# Substitutions in a minibinder against a RelE/ParE family protein

The target is a RelE/ParE family plasmid stabilization system protein from Bacillota.

Target sequence: MFSLKLSSPSKEYFENLKTYLLAKFGEKVKKEVLAREEEKLDNLKSFPYLGIKAAKFSELLNGYYVLIDKYEYIFYRVDKKEKIIYIELILSTKEDLIQKIQNYFH

Starting binder sequence: MKEERLRELEEKFATVTGNPLFASQLEMMIDLGDYENAIKFLREAAKMGPRAREVAEALIEILEEALEEQ

All structures and binding effects here are computed predictions, not experimental measurements.

## 1. Q25→L + E44→Q

The starting binder is the first template. Its Q25, in helix 2, lies against target L50 and L67 and hydrogen-bonds to the backbone of target I68. Its E44, in helix 3, touches target F47. As a result of Q25→L + E44→Q, predicted affinity is lost.

The mutant cannot be placed reliably on the target. Leucine's side chain cannot hydrogen-bond, which may matter, though E44→Q could also contribute.

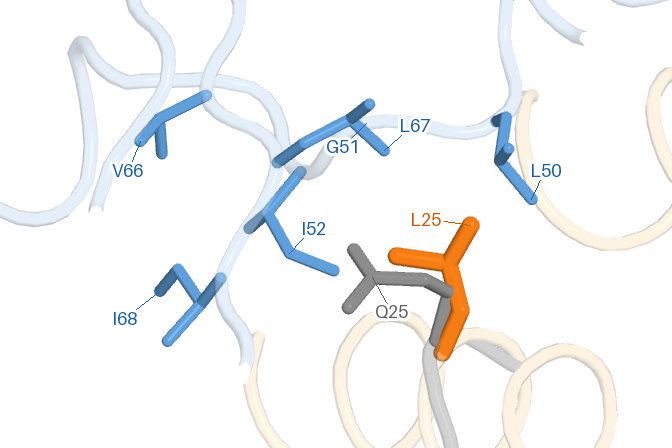
Q25→L overlaid on the template's pose near target L50, L67 and I68, with the old side chain gray, the new one orange and target residues blue. These views use one predicted model apiece and draw its polar contacts as dashes; only those that persist from model to model count as bonds in the text.

## 2. Q25→M + D34→Y

Alongside Q25, this mutant changes binder D34, a loop residue resting against target K53 and K56. The model says Q25→M + D34→Y weakens the interface.

No dependable binding position emerges. Losing either the hydrogen-bonding amide or the negative charge beside the lysines could be responsible.

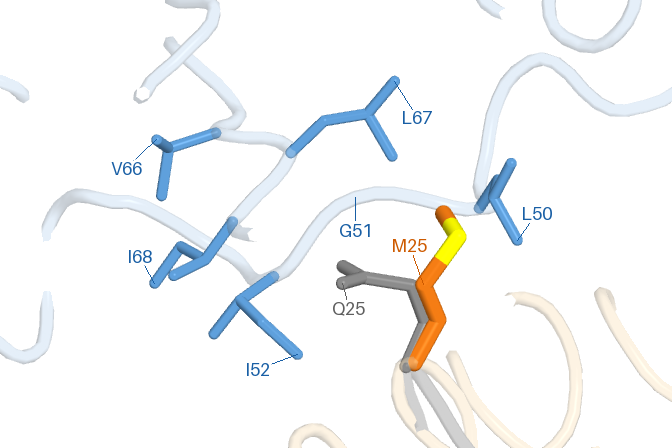
Q25→M overlaid on the template's pose near target L50, L67 and I68.

## 3. K40→E

Binder K40, in helix 3, lies against target Y49. With K40→E in place, the binder is predicted to underperform the template.

Its placement becomes uncertain. Lysine's long chain and positive tip may suit an aromatic neighbor better than a shorter, acidic side chain does.

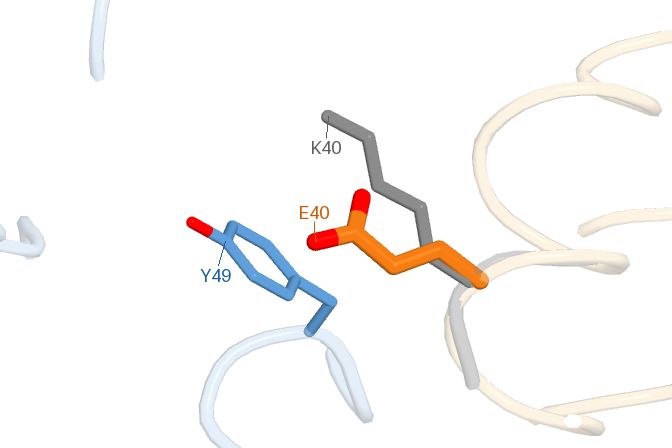
K40→E overlaid on the template's pose beside target Y49.

## 4. A45→Y + M48→V

In binder helix 3, A45 only grazes target F47, while M48 rests against it. If A45→Y + M48→V were made, binding would probably be greatly improved.

Both new side chains contact target F47, and binder Q25 gains a hydrogen bond to the backbone of target L50. A large ring and a compact valine plausibly enclose the phenylalanine better, though their contributions cannot be separated. This mutant becomes the template.

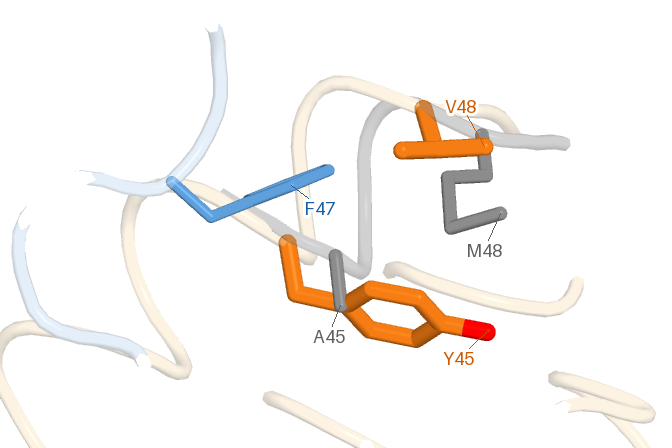
A45→Y and M48→V around target F47.

## 5. V48→W

The binder's new V48 sits against target F47. For the target, V48→W is predicted to be strongly unfavorable.

The model finds no trustworthy arrangement of the complex. Methionine and valine both fit here, so tryptophan's rigid double ring is probably too bulky.

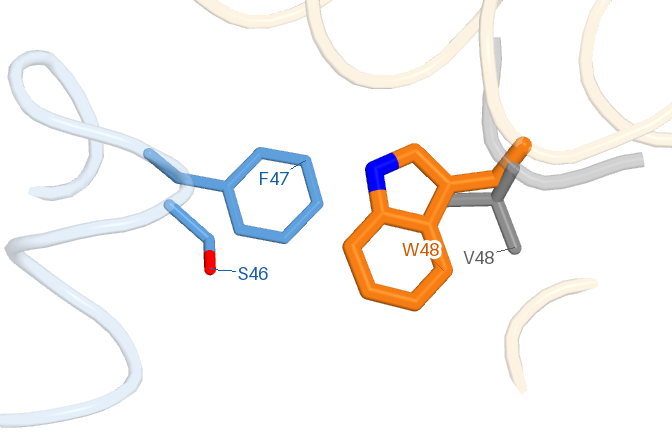
V48→W near target S46 and F47.

## 6. F22→L + Q25→L

Binder F22, in helix 2, contacts target N43, F47 and L50. Binder Q25 now hydrogen-bonds to the backbone of target L50, V66 and I68. As far as predicted binding goes, F22→L + Q25→L is highly detrimental.

The mutant has no well-defined position on the target. Removing the amide could leave target backbone groups without partners, and the smaller residue at 22 may add to the cost.

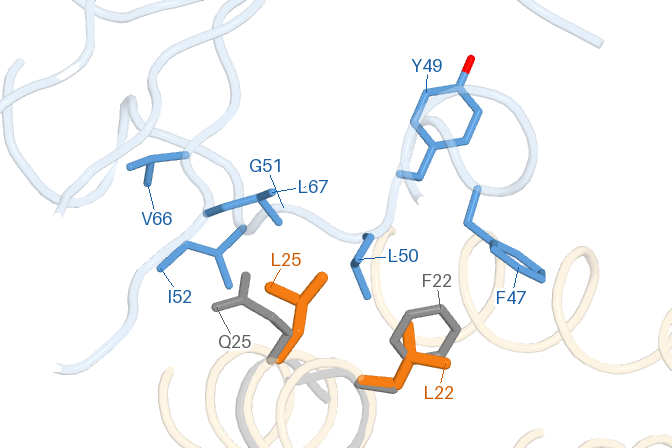
F22→L and Q25→L overlaid on the template's pose near target F47, L50, V66 and L67.

## 7. Q25→M + N37→E

Like Q25, binder N37 in helix 3 hydrogen-bonds to target backbone, in its case at G51. As a result of Q25→M + N37→E, much predicted affinity is lost.

Docking is again uncertain. Neither new side chain can donate a hydrogen bond to a backbone carbonyl, a possible cause at either position.

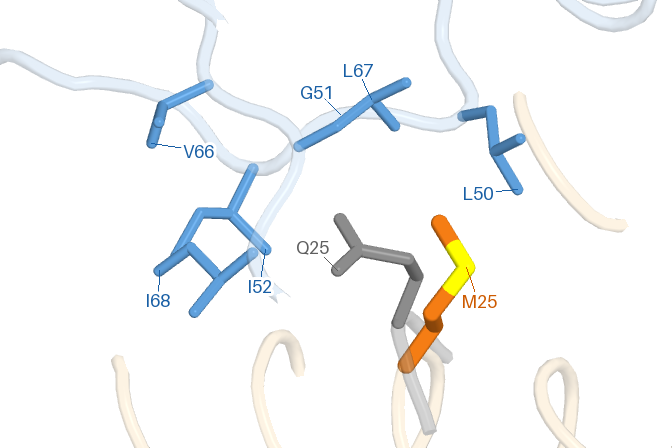
Q25→M overlaid on the template's pose near target L50, V66 and I68.

## 8. F22→L + Q25→M

Binder F22 and Q25 both touch target L50, with Q25 also bonding to the target's backbone. The model says F22→L + Q25→M severely weakens the interface.

No reliable complex is predicted. Every mutant so far with a nonpolar residue at 25 has fared poorly, suggesting a need for polarity, although each carries a second substitution.

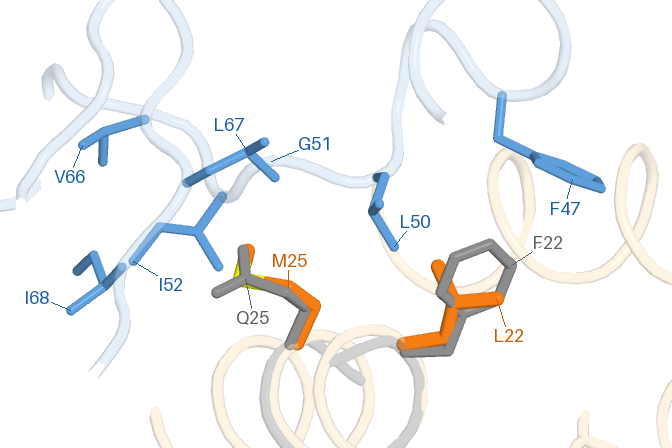
F22→L and Q25→M overlaid on the template's pose near target F47, L50 and I68.

## 9. E36→K

Binder E36, in helix 3, makes only glancing contact with target K53. With E36→K in place, the binder is predicted to fall far below the template.

The new lysine finds no lasting partner, although binder L21 gains contact with target L67. Repulsion from target K53 is a likely explanation, since charges act even without close contact.

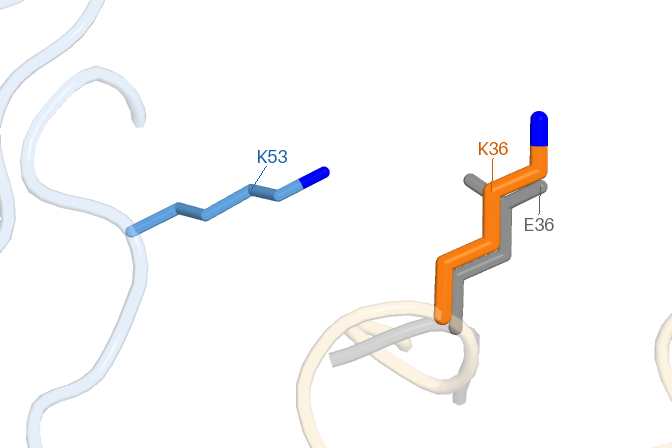
E36→K near target K53.

## 10. F22→L + E44→D

Binder F22 contacts target N43, F47 and L50, and binder E44 also touches that phenylalanine. If F22→L + E44→D were made, binding would probably be about the same.

Leucine keeps the same partners, while the shorter aspartate only skims target S46 through Y49. Binder M28 gains contact with target I52, and binder E36 forms a salt bridge with target K53, perhaps compensating. Leucine's tolerance here points toward position 25 as the main problem in mutants 6 and 8. The template is unchanged.

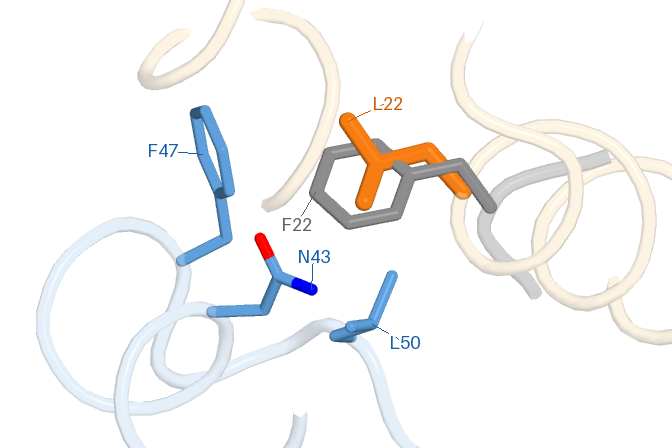
F22→L among target N43, F47 and L50.

## 11. K40→E

Binder K40 still lies against target Y49, now in the template carrying Y45 and V48. For the target, K40→E is predicted to be very unfavorable.

Glutamate also touches the tyrosine, so the contacts do not explain the drop. Poor results in both templates suggest that lysine's charge or reach matters.

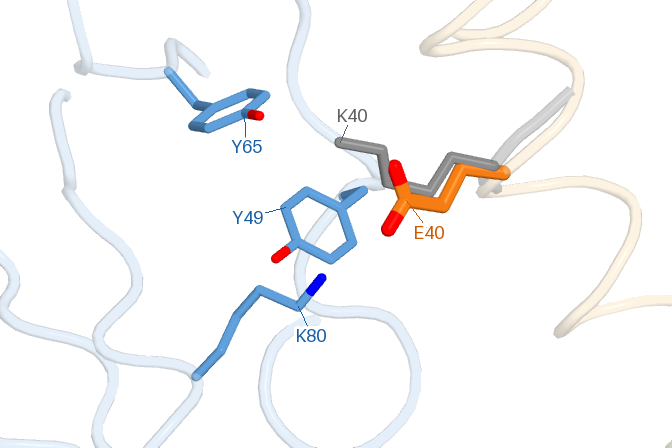
K40→E with target Y49, Y65 and K80.

## 12. F22→L + D34→E

Binder F22 sits against target N43, F47 and L50, and binder D34 against target K53. As far as predicted binding goes, F22→L + D34→E is detrimental.

Leucine retains its partners, the longer glutamate forms a salt bridge with target K56, and binder N19 and L21 engage target N43. However, binder Q25 loses its hydrogen bond to target L50, while binder F41 and E44 lose contact with target Y49 and F47, respectively. These losses may outweigh the gains.

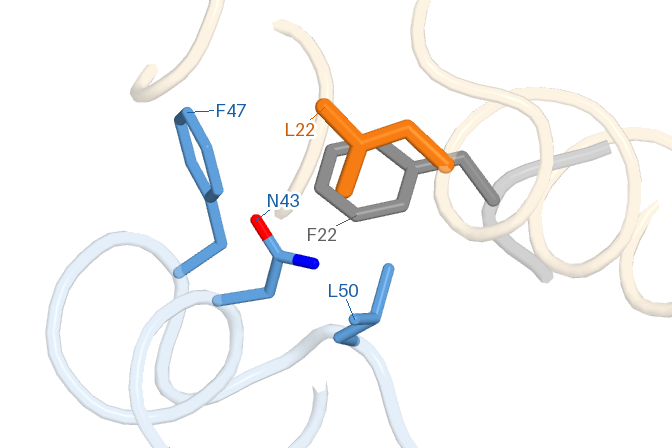
F22→L beside target N43, F47 and L50.

## 13. Q25→N + M29→K

Binder Q25 bonds to the backbone of target L50, V66 and I68, while binder M29, a helical turn away, lies against target L50 and I52. As a result of Q25→N + M29→K, predicted affinity is gained.

Asparagine keeps the hydrogen bond to target I68 and still touches target L50. Lysine hydrogen-bonds to the backbone of target Y49, L50 and G51, and binder L21 gains contact with target L67. Lysine's amine probably suits the loop's carbonyls, but neither substitution is tested alone. Both enter the template.

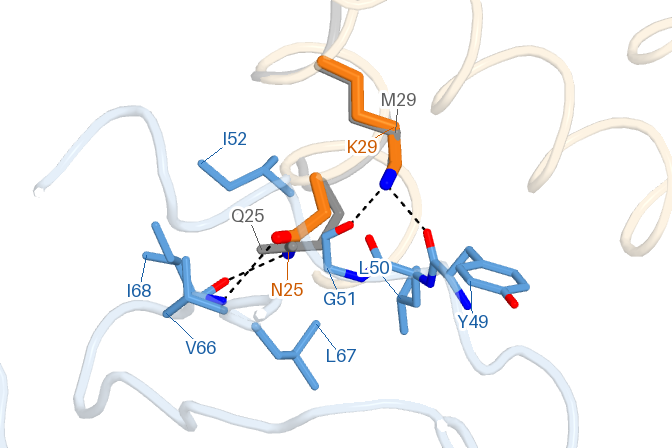
Q25→N and M29→K beside target Y49, L50, G51 and I68.

## 14. F22→E + D34→S

Binder F22 covers target N43, F47 and L50, and binder D34 touches target K53. The model says F22→E + D34→S greatly weakens the interface.

The mutant cannot be positioned with confidence. Putting a charge against a mostly hydrophobic patch is probably costly, and removing the acid beside the lysine may be too.

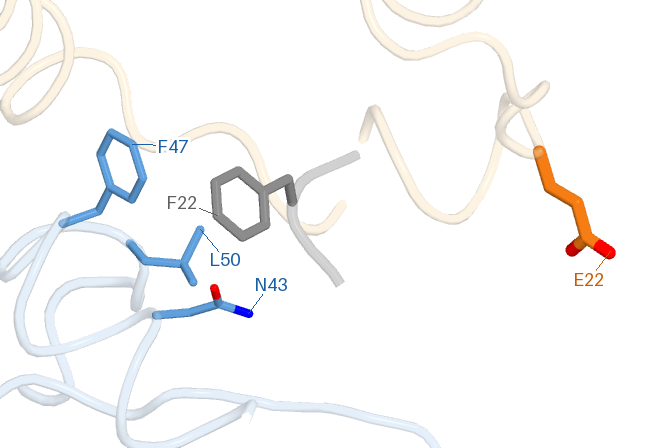
F22→E overlaid on the template's pose near target N43, F47 and L50.

## 15. N37→T

Binder N37 hydrogen-bonds to the backbone of target G51. With N37→T in place, the binder is predicted to outperform the template.

Threonine gives up that bond and settles against target Y65, while binder E36 gains a salt bridge with target K53. With binder K29 already bonding to G51, a small, partly nonpolar side chain may be more useful here. The template now includes T37.

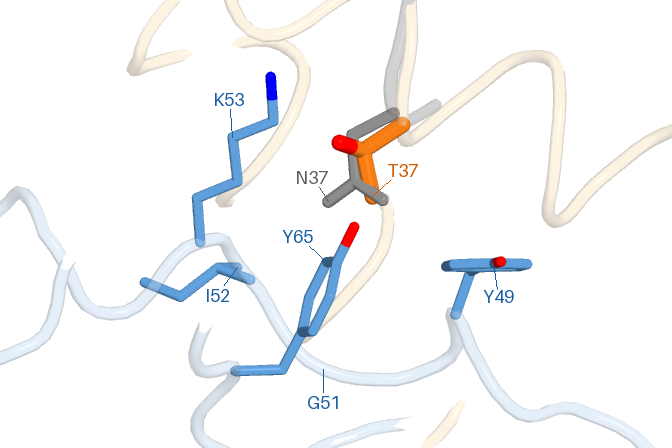
N37→T near target G51, K53 and Y65.

## 16. E44→L + Y45→A

Binder E44 and Y45 both lie against target F47. If E44→L + Y45→A were made, binding would probably be compromised.

Leucine maintains its contact and binder T37 picks up target Y49, but alanine hardly reaches the phenylalanine. Losing the tyrosine ring is a plausible cause, though leucine may share responsibility.

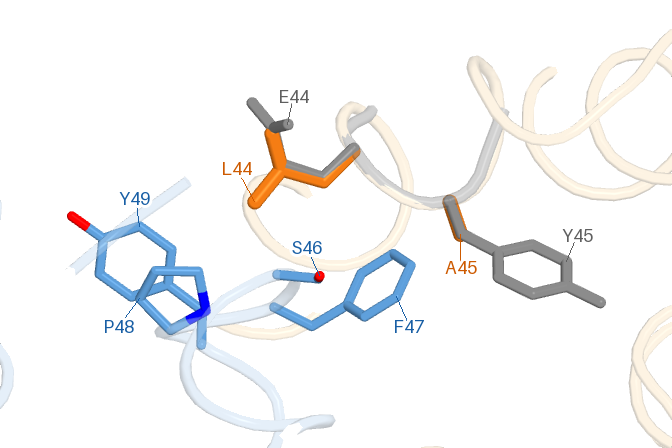
E44→L and Y45→A near target S46, F47, P48 and Y49.

## 17. N19→R + E44→L

Binder N19, in a loop, brushes target N43, and binder E44 contacts target F47. For the target, N19→R + E44→L is predicted to be strongly unfavorable.

The binder shifts position, and neither new side chain holds a steady contact. The contacts do not reveal which substitution drives the move.

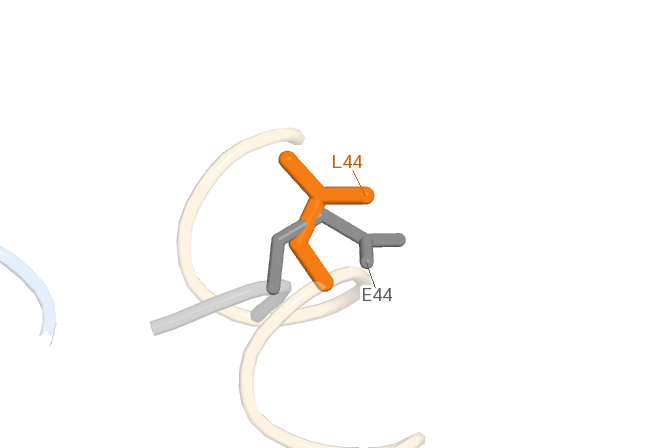
E44→L with the template overlaid on the mutant's pose, where no target residue is close enough to draw.

## 18. N19→R + F22→L

Binder N19 lightly touches target N43, a residue that binder F22 contacts along with target F47 and L50. As far as predicted binding goes, N19→R + F22→L is detrimental.

Arginine only grazes target N43 and F47, and leucine no longer reaches N43. Binder E44 loses target F47, though binder M28 gains target I52. Looser coverage of this patch may explain the decline.

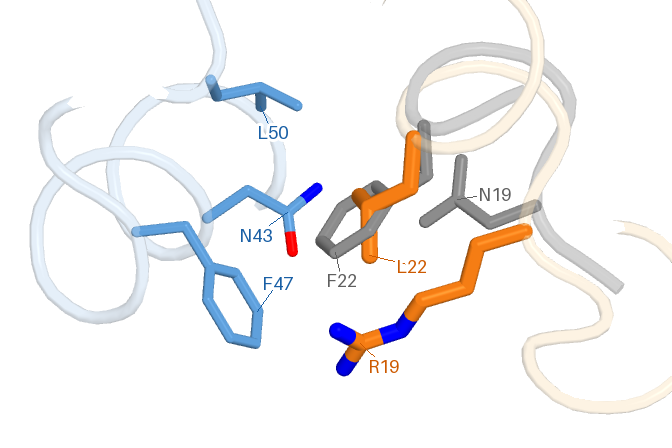
N19→R and F22→L near target N43, F47 and L50.

## 19. M28→L

Binder M28, in helix 2, rests against target I68. As a result of M28→L, predicted affinity is neither gained nor lost to any clear degree.

Leucine contacts target I52 instead, and binder N25 loses touch with target L50. Trading one hydrophobic partner for another seems roughly even. The template keeps M28.

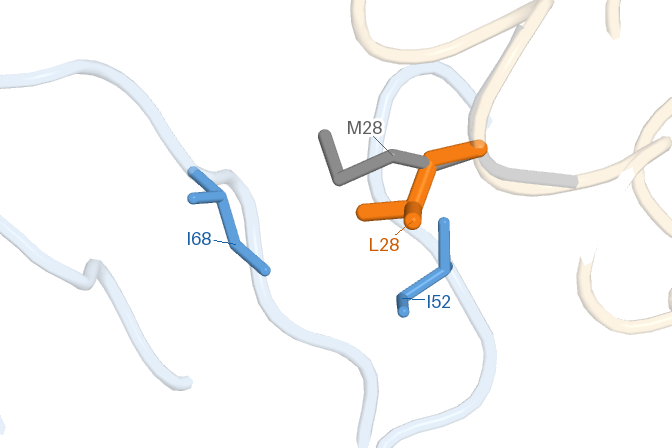
M28→L with target I52 and I68.

## The final design

The best design is mutant 15, carrying Q25→N + M29→K + N37→T + A45→Y + M48→V. Its interface is modelled with confidence, and it is predicted to bind far better than the starting binder.

Final binder sequence: MKEERLRELEEKFATVTGNPLFASNLEMKIDLGDYETAIKFLREYAKVGPRAREVAEALIEILEEALEEQ

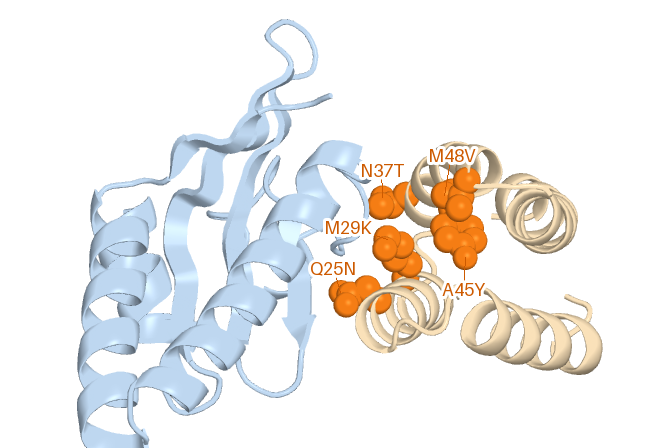
The final complex, with the target pale blue, the binder pale orange and side chains that differ from the start as orange spheres.

## What this target wants from a binder

The predictions favor hydrophobic coverage of target F47 and L50. Binder F22 and F41 contact both, and Y45 with compact V48 adds coverage of the phenylalanine. Leucine is sometimes tolerated at binder position 22 but shows no advantage, and methionine or leucine serves at 28.

They also favor hydrogen bonds to the target's backbone, with binder N25 reaching target I68 and binder K29 reaching the target loop from Y49 to G51. In that setting, threonine at binder position 37 suits target Y65. Charge appears to matter too, with binder D34 and E36 beside target K53, and binder K40 against target Y49.

The clearest things to avoid in the binder are tryptophan at 48, lysine at 36 and glutamate at 40. Nonpolar residues at 25, glutamate at 22, arginine at 19 and leucine at 44 are also disfavored, though that evidence comes only from paired substitutions.